Designing a minibinder against a Streptomyces cellulose-binding protein

The target is a cellulose-binding domain-containing protein from Streptomyces, and the sequence used here may be just one domain of it.

Target sequence: MVGLASPAEAATSATATYAKVSDWGTGFEGKWTVKNTGTTSLASWTVEWDFPSGTSVTSAWDADVTSSGTHWTAKNKSWNGTLAPGASVSFGFNGAGPGAPSGCKLNGGSCDGGSVPGDNPPSAPAVPYTHPPLP

The site spans several strands and their neighboring loops, where tryptophans lie among polar and charged side chains. The binder is a helical protein of 67 residues that meets this surface mainly through helices 2 and 3.

Starting binder sequence: MSEFERLWREFERMLAELPPEKAEPAREQGEAMRRAGVSPRMFRRFMKNIRKYIDDVKRERGLPPSG

The predicted pose of the binder on its target:
């Protein structure tokens, strides 16, 4: 039986970068760009950020955007999650309110080009913990 | 009919392609833009984004993108 559980996708270097593309006063267009800056594939991506209270995403494309309070999560669609080394993908949204994103995470890691996991991690691990015996 | 009024009627037709719960926030935002007197060029850009949103919703549901 071939159940290739790939290792929890090898880490890579990647960035998630935000820009406000347009502002019409009562709302704005925001855009996130995820880029794989490393040498292994990014199998999936999740971008997280906070908006201040009163700022929200009203419609989005090329990502599934959800929120809990002021914390926002954007996950790749079924068609745009895999990024080869050097590749980029963007998603966009129309937003309301005066704020800007803060507290960015990419696959649970930093958004600044450091190491990130290679995919959206599943639930918390239930990995057996091998504890060496104390001498 | 002004250029903006023609765009507004098209926008309303676009909203009808969405389930009501997804259309309502987009309508509210469009109404705010209308009240603020945004230019037709800015409203067309907003409508282009709404088309992308509609296409994503349809693709999630296994429907072909709108023409």
């Amino acid at each position: 039986m071939v159940g290739l559980a790939s290792p929890a996708e090898a880490a890579t270097s990647a960035t998630a970068t935000y820009a406000k593309v347009s502002d019409w006063g009562t709302g704005f267009e925001g855009k996130w760009t995820v880029k794989n800056t490393g040498t292994t594939s990014l199998a999936s991506w999740t971008v997280e950020w906070d908006f201040p209270s009163g700022t929200s995403v009203t419609s989005a494309w090329d990502a599934d955007v959800t929120s809990s309070g002021t914390h926002w999560t954007a996950k790749n669609k079924s068609w745009n999650g895999t990024l080869a080394p050097g590749a980029s993908v963007s998603f966009g949204f129309n937003g309301a309110g005066p704020g800007a994103p803060s507290g960015c995470k990419l696959n649970g890691g930093s958004c600044d080009g450091g190491s990130v996991p290679g995919d959206n991690p599943p639930s918390a691990p239930a990995v057996p913990y091998t504890h060496p015996p104390l001498p | 009919m002004s250029e903006f009024e023609r765009l507004w009627r098209e926008f309303e037709r676009m909203l009808a392609e969405l389930p009501p719960e997804k259309a309502e926030p987009a309508r509210e935002q469009g109404e705010a833009m209308r009240r603020a007197g945004v230019s037709p060029r800015m409203f067309r850009r907003f409508m282009k984004n709404i088309r992308k949103y509609i296409d994503d919703v349809k693709r999630e549901r296994g429907l072909p993108p709108s023409g």

All structures and binding effects described here are computed estimates, and it would take experiments to confirm them. Each design makes one or more replacements in the current lead, the best binder so far, which at first is the starting sequence.

1. Q: The binder's Met42, on helix 3, rests against the target's Trp24. Hypothetically, would M42Y make this binder worse at binding the target or better? A: Far worse, by prediction. No reliable bound arrangement emerges, so the new contacts are unknown. A rigid aromatic ring may be too bulky for a place that a flexible methionine fits.

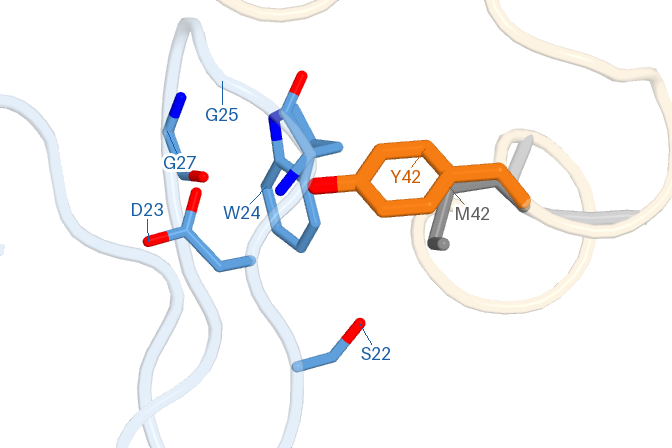
M42Y is overlaid on the earlier design's pose near target residues Ser22, Asp23 and Trp24, with the old side chain gray, the new one orange and the target's residues blue. Here and below, any dashes link polar atoms that lie close in one sampled model; a bond that most other predictions lack is treated as absent in the text.

2. Q: On helix 3, the binder's Phe46 touches the target's Trp24 and Asn94, while its Arg59 lies against the target's Trp79. Does F46K+R59L strengthen how the binder holds onto the target? A: No, predicted binding gets weaker. The binder sits differently, with Lys46 forming a salt bridge to the target's Glu29 and Leu59 making no lasting contact. The new charge pair probably cannot repay the lost tryptophan packing, though either replacement could be responsible.

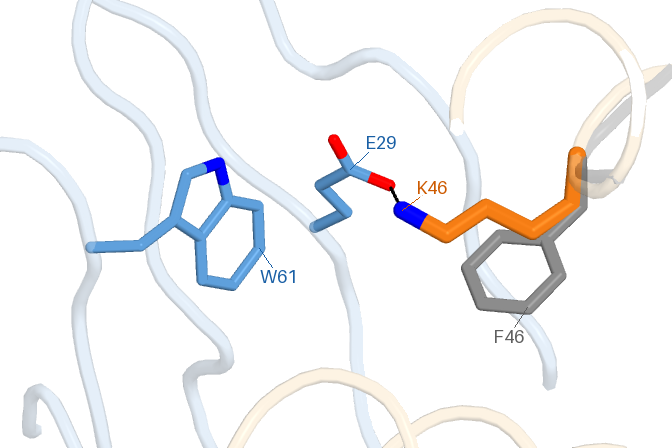
F46K is shown near target residues Glu29 and Trp61, with the old binder overlaid on the new pose.

3. Q: The binder's Ala32, on helix 2, touches the target's Thr26. Does A32E give this binder better affinity than the current lead has? A: Yes, far better predicted affinity, and this design becomes the current lead. Glu32 still touches Thr26, and the binder's Arg45 gains a contact with the target's Ser22. The longer side chain may help seat the binder, but these modest contact changes do not explain so large a gain.

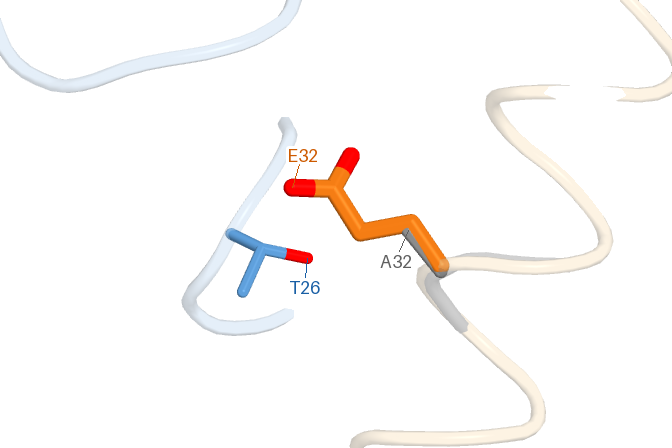
A32E is shown beside the target's Thr26, with the old binder overlaid on the new pose.

4. Q: The binder's Met42 and Phe46 both lean on the target's Trp24, and Phe46 also meets the target's Asn94. Would M42L+F46Y make this binder worse at binding or better? A: Better, in the prediction, and both replacements join A32E in the current lead. Leu42 and Tyr46 keep the same partners. Leucine is hydrophobic like methionine but less flexible, and tyrosine keeps the ring while adding a hydroxyl that may suit a partly polar surface. Either could refine the fit, and their contributions cannot be separated.

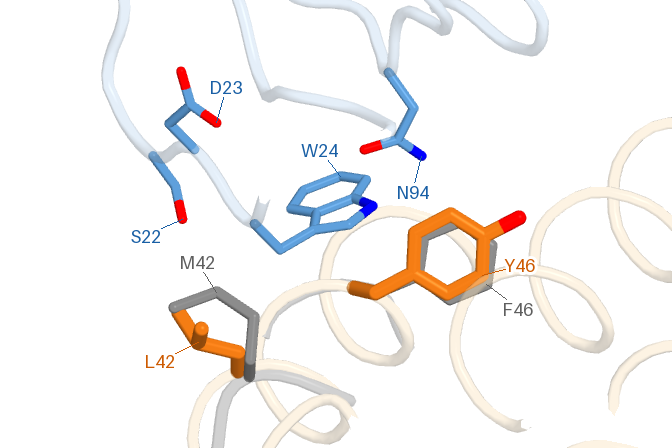
M42L+F46Y is shown with target residues Ser22, Asp23, Trp24 and Asn94.

5. Q: The binder's Arg45, on helix 3, touches the target's Ser22 and forms a salt bridge with its Glu29. Does R45A strengthen the binder's hold? A: No, modelled binding gets much weaker, and the binder has no well-defined placement. Alanine has neither the reach nor the positive charge to pair with Glu29, which suggests that this salt bridge helps anchor the helix.

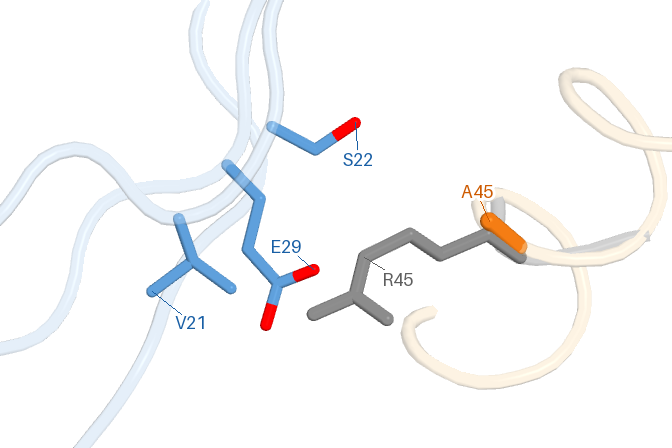
R45A is overlaid on the earlier design's pose beside target residues Val21, Ser22 and Glu29.

6. Q: On helix 3, the binder's Lys52 and Asp56 both touch the target's Trp61. Asp56 also meets the target's Trp79, packs and forms a salt bridge with its Lys77, and hydrogen-bonds to the backbone of its Asp62 despite their like charges. Does K52R+D56E give better affinity than the current lead has? A: No, much poorer computed affinity. Arg52 stays on Trp61, and Glu56 keeps most contacts but leaves Trp79 and approaches the target's Asp64. Its extra length may cost packing and add repulsion, although an effect of Arg52 cannot be excluded.

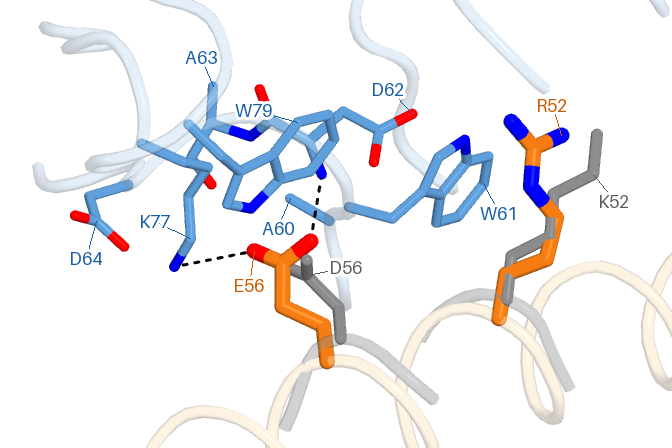
K52R+D56E is shown with target residues including Trp61, Asp62, Asp64, Lys77 and Trp79.

7. Q: The binder's Arg45 pairs with the target's Glu29, and its Asp56 with the target's Lys77. Hypothetically, would R45I+D56Q make binding worse or better? A: Far worse, as modelled, with no dependable picture of the complex. Both new side chains are neutral, so the loss of the salt bridges is a likely cause, though the share of each is unknown.

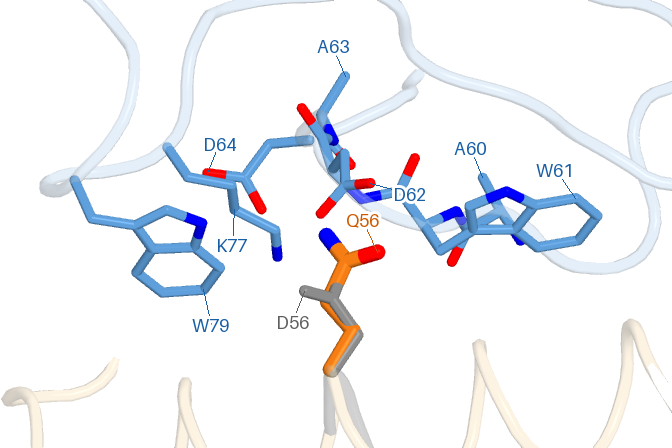
D56Q is overlaid on the earlier design's pose near target residues Trp61, Asp62, Lys77 and Trp79.

8. Q: The binder's Glu60, late in helix 3, forms a salt bridge with the target's Lys77, touches its Trp79 and lies near its like-charged Asp64. Does E60Y strengthen the hold on the target? A: No, binding is expected to weaken. Tyr60 finds no consistent partner. The glutamate's salt bridge and packing apparently outweigh any repulsion from Asp64.

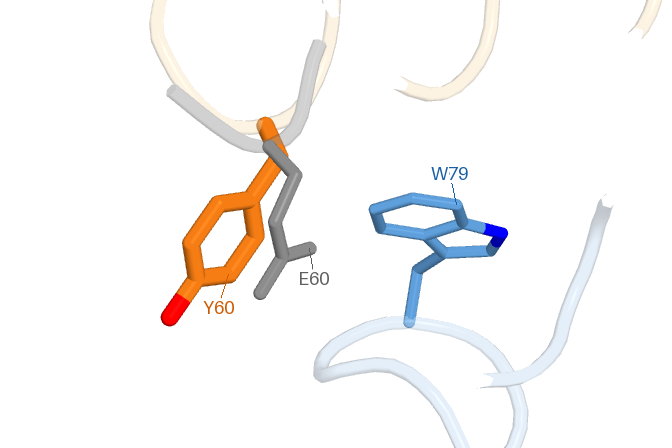
E60Y is shown near the target's Trp79, with the old binder overlaid on the new pose.

9. Q: The binder's Asn49, midway along helix 3, hydrogen-bonds to the target's Glu29 and Asn94 and nestles against its Trp61 and Asn94. Does N49I give better affinity than the current lead has? A: No, far poorer predicted affinity, and the binder's position becomes uncertain. Isoleucine's side chain cannot form hydrogen bonds, so it would probably leave these polar target groups without a partner.

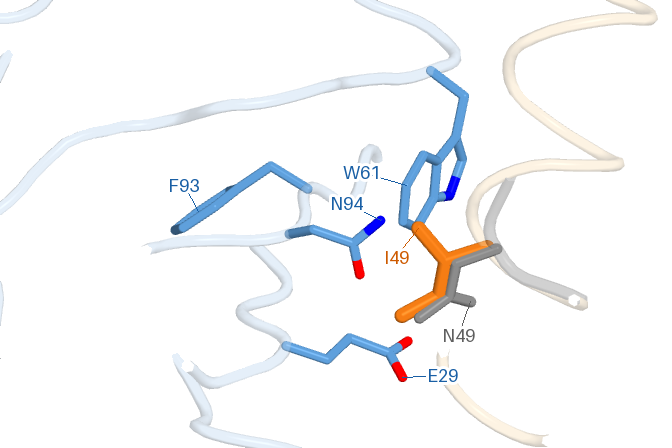
N49I is overlaid on the earlier design's pose among target residues Glu29, Trp61, Phe93 and Asn94.

10. Q: The binder's Asn49 links the target's Glu29 and Asn94 beside Trp61. Would N49Y make this binder worse at binding or better? A: Much worse, by prediction, and no convincing complex results. Tyrosine can form hydrogen bonds, but its hydroxyl sits at the far end of a large ring. The position seems to need compactness as well as polarity.

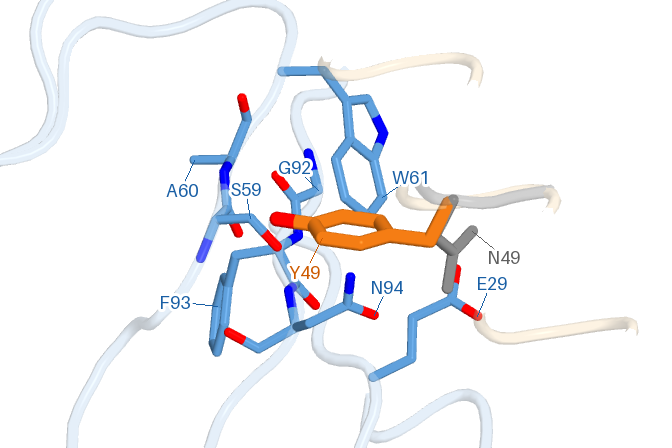
N49Y is overlaid on the earlier design's pose near target residues Glu29, Ser59, Trp61 and Asn94.

11. Q: The binder's Arg45 reaches the target's Ser22 and Glu29. Does R45Y strengthen how the binder holds on? A: No, computed binding gets far weaker, and the contacts cannot be assigned reliably. A large neutral residue fares poorly here, just as a small one does, which points to positive charge as the likely requirement.

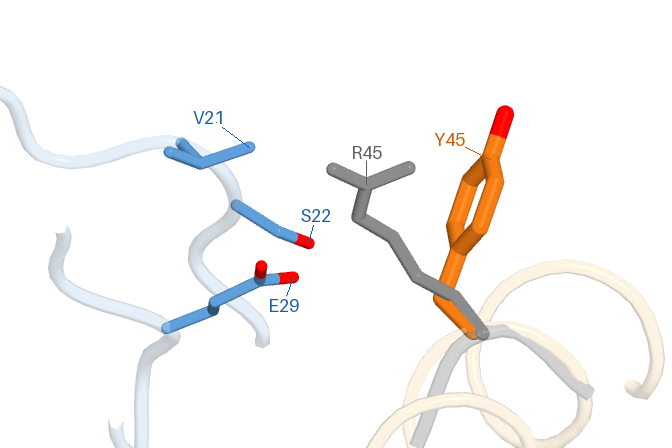
R45Y is overlaid on the earlier design's pose beside target residues Val21, Ser22 and Glu29.

12. Q: The binder's Asp56 sits among the target's Trp61, Lys77 and Trp79, with polar links to Lys77 and the Asp62 backbone. Does D56I give better affinity than the current lead has? A: No, much poorer modelled affinity. Ile56 preserves the packing but loses the hydrogen bond and salt bridge, and the binder's Glu32 parts from the target's Thr26. Packing alone appears insufficient, even with the repulsion from Asp62 removed.

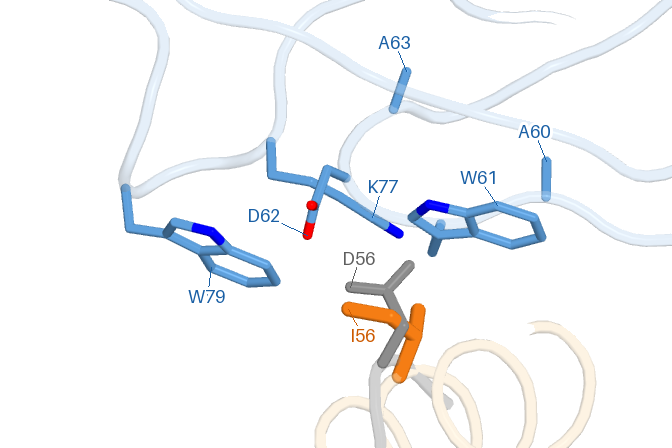
D56I is shown with target residues including Trp61, Asp62, Lys77 and Trp79.

13. Q: The binder's Val38, in the loop between helices 2 and 3, touches the target's Trp24. Hypothetically, would V38Y make binding worse or better? A: Far worse, in the prediction, which yields no trustworthy placement. As with M42Y, a tyrosine may crowd the binder side chains gathered around Trp24.

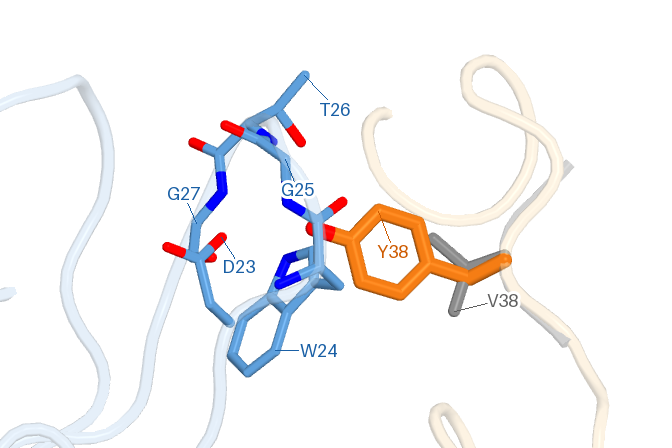
V38Y is overlaid on the earlier design's pose beside target residues Asp23 through Gly27.

14. Q: The binder's Asp56 engages the target's Trp61, Asp62, Lys77 and Trp79. Does D56W strengthen the binder's hold? A: No, predicted binding gets much weaker. Trp56 only rests against Lys77, without the polar links or contact with either target tryptophan. Its ring system is probably too large for the niche that aspartate occupies.

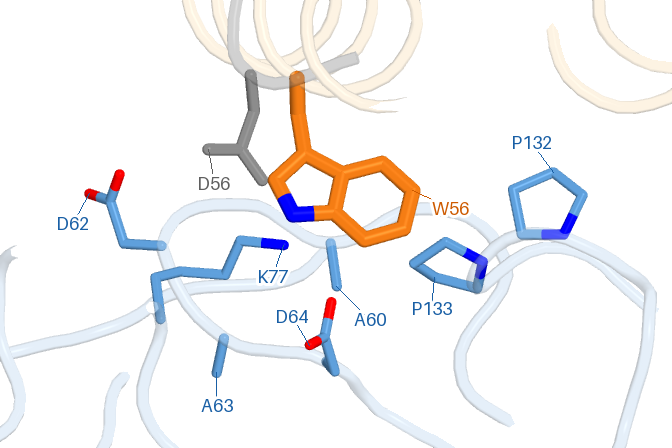
D56W is shown with target residues including Asp62, Asp64, Lys77, Pro132 and Pro133.

15. Q: The binder's Asp56 lies close to both the target's acidic Asp62 and its basic Lys77. Does D56R give better affinity than the current lead has? A: No, far poorer affinity is expected, and no clear binding arrangement emerges. Although arginine could in principle pair with Asp62, it likely repels Lys77 and is too long for the space.

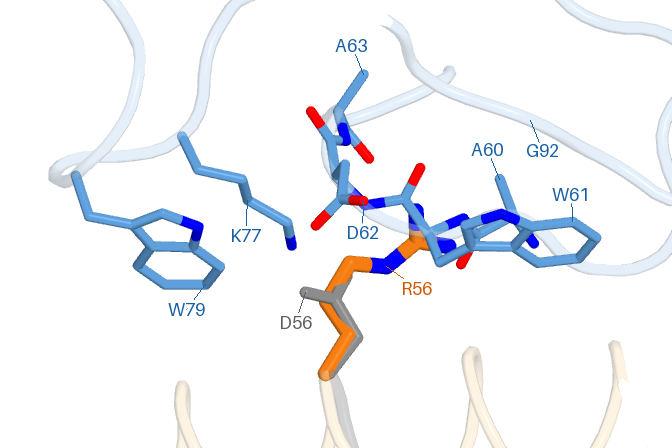
D56R is overlaid on the earlier design's pose near target residues Trp61, Asp62, Lys77 and Trp79.

16. Q: The binder's Tyr46 lies against the target's Trp24 and Asn94. Would Y46S make this binder worse at binding or better? A: Much worse, as computed. Ser46 only grazes Asn94, and the binder's Asn49 loses its hydrogen bond to that residue. The binder's Gln29, on helix 2, now touches Asn94 but gives up its packing against the target's Thr58 and its hydrogen bond to the target's Gly95 backbone. The ring seems both to fill space and to keep neighboring contacts aligned.

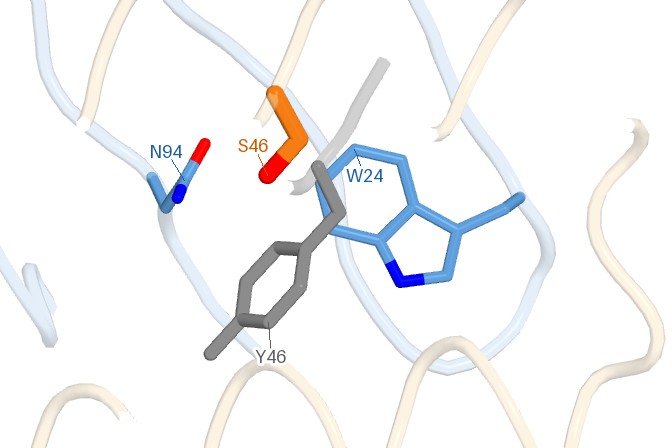
Y46S is shown with target residues Trp24 and Asn94.

17. Q: The binder's Tyr53, on helix 3, covers the target's Ser59 and Ala60. Does Y53Q strengthen how the binder holds onto the target? A: Yes, it strengthens predicted binding, and this design becomes the current lead. Gln53 touches only Ser59, so added contacts do not explain the gain. A slimmer, flexible polar side chain may sit more easily against this strand.

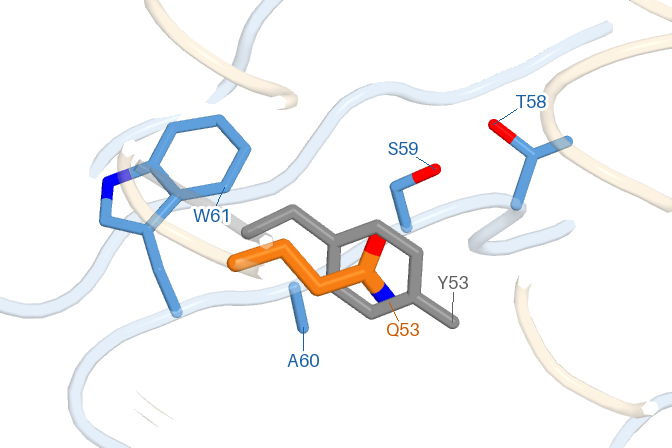
Y53Q is shown with target residues Thr58, Ser59, Ala60 and Trp61.

The best design overall carries A32E+M42L+F46Y+Y53Q. It is predicted to bind far better than the starting binder, and its interface is modelled with confidence.

Final binder sequence: MSEFERLWREFERMLAELPPEKAEPAREQGEEMRRAGVSPRLFRRYMKNIRKQIDDVKRERGLPPSG

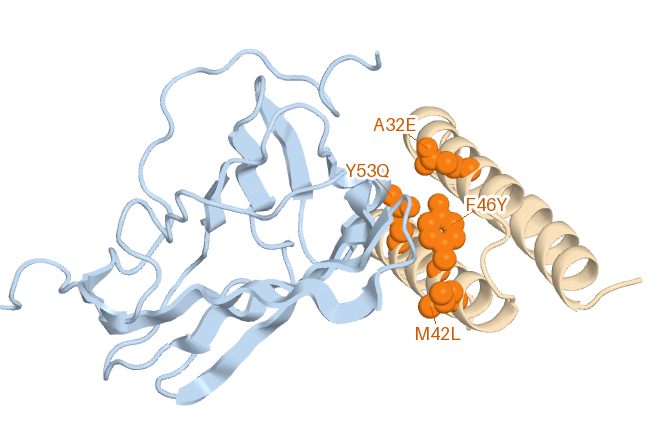
The whole final complex is shown with the target pale blue, the binder pale orange and the side chains that differ from the start as orange spheres.

Against this target, the predictions favor a closely matched set of polar residues along binder helix 3. Position 45 calls for a long, positive arginine facing the target's Glu29, and position 49 for a compact asparagine that hydrogen-bonds to the target's Glu29 and Asn94. Position 56 calls for a short, negative aspartate that reaches the target's Lys77 and Asp62 backbone while touching its Trp61 and Trp79. A glutamate at binder position 60 adds support at Lys77.

Around the target's Trp24, the predictions favor medium-sized aliphatic side chains at binder positions 38 and 42 and an aromatic ring at 46, with Leu42 and Tyr46 preferred as a pair. They also favor the binder's Glu32 against the target's Thr26 and the binder's Gln53 against the target's Ser59, for reasons the contacts leave open. The binder changes they disfavor are tyrosine at 38 or 42, loss of the ring at 46, hydrophobic or bulky residues at 49, removal of the charge at 45, 56 or 60, and a larger or positive side chain at 56.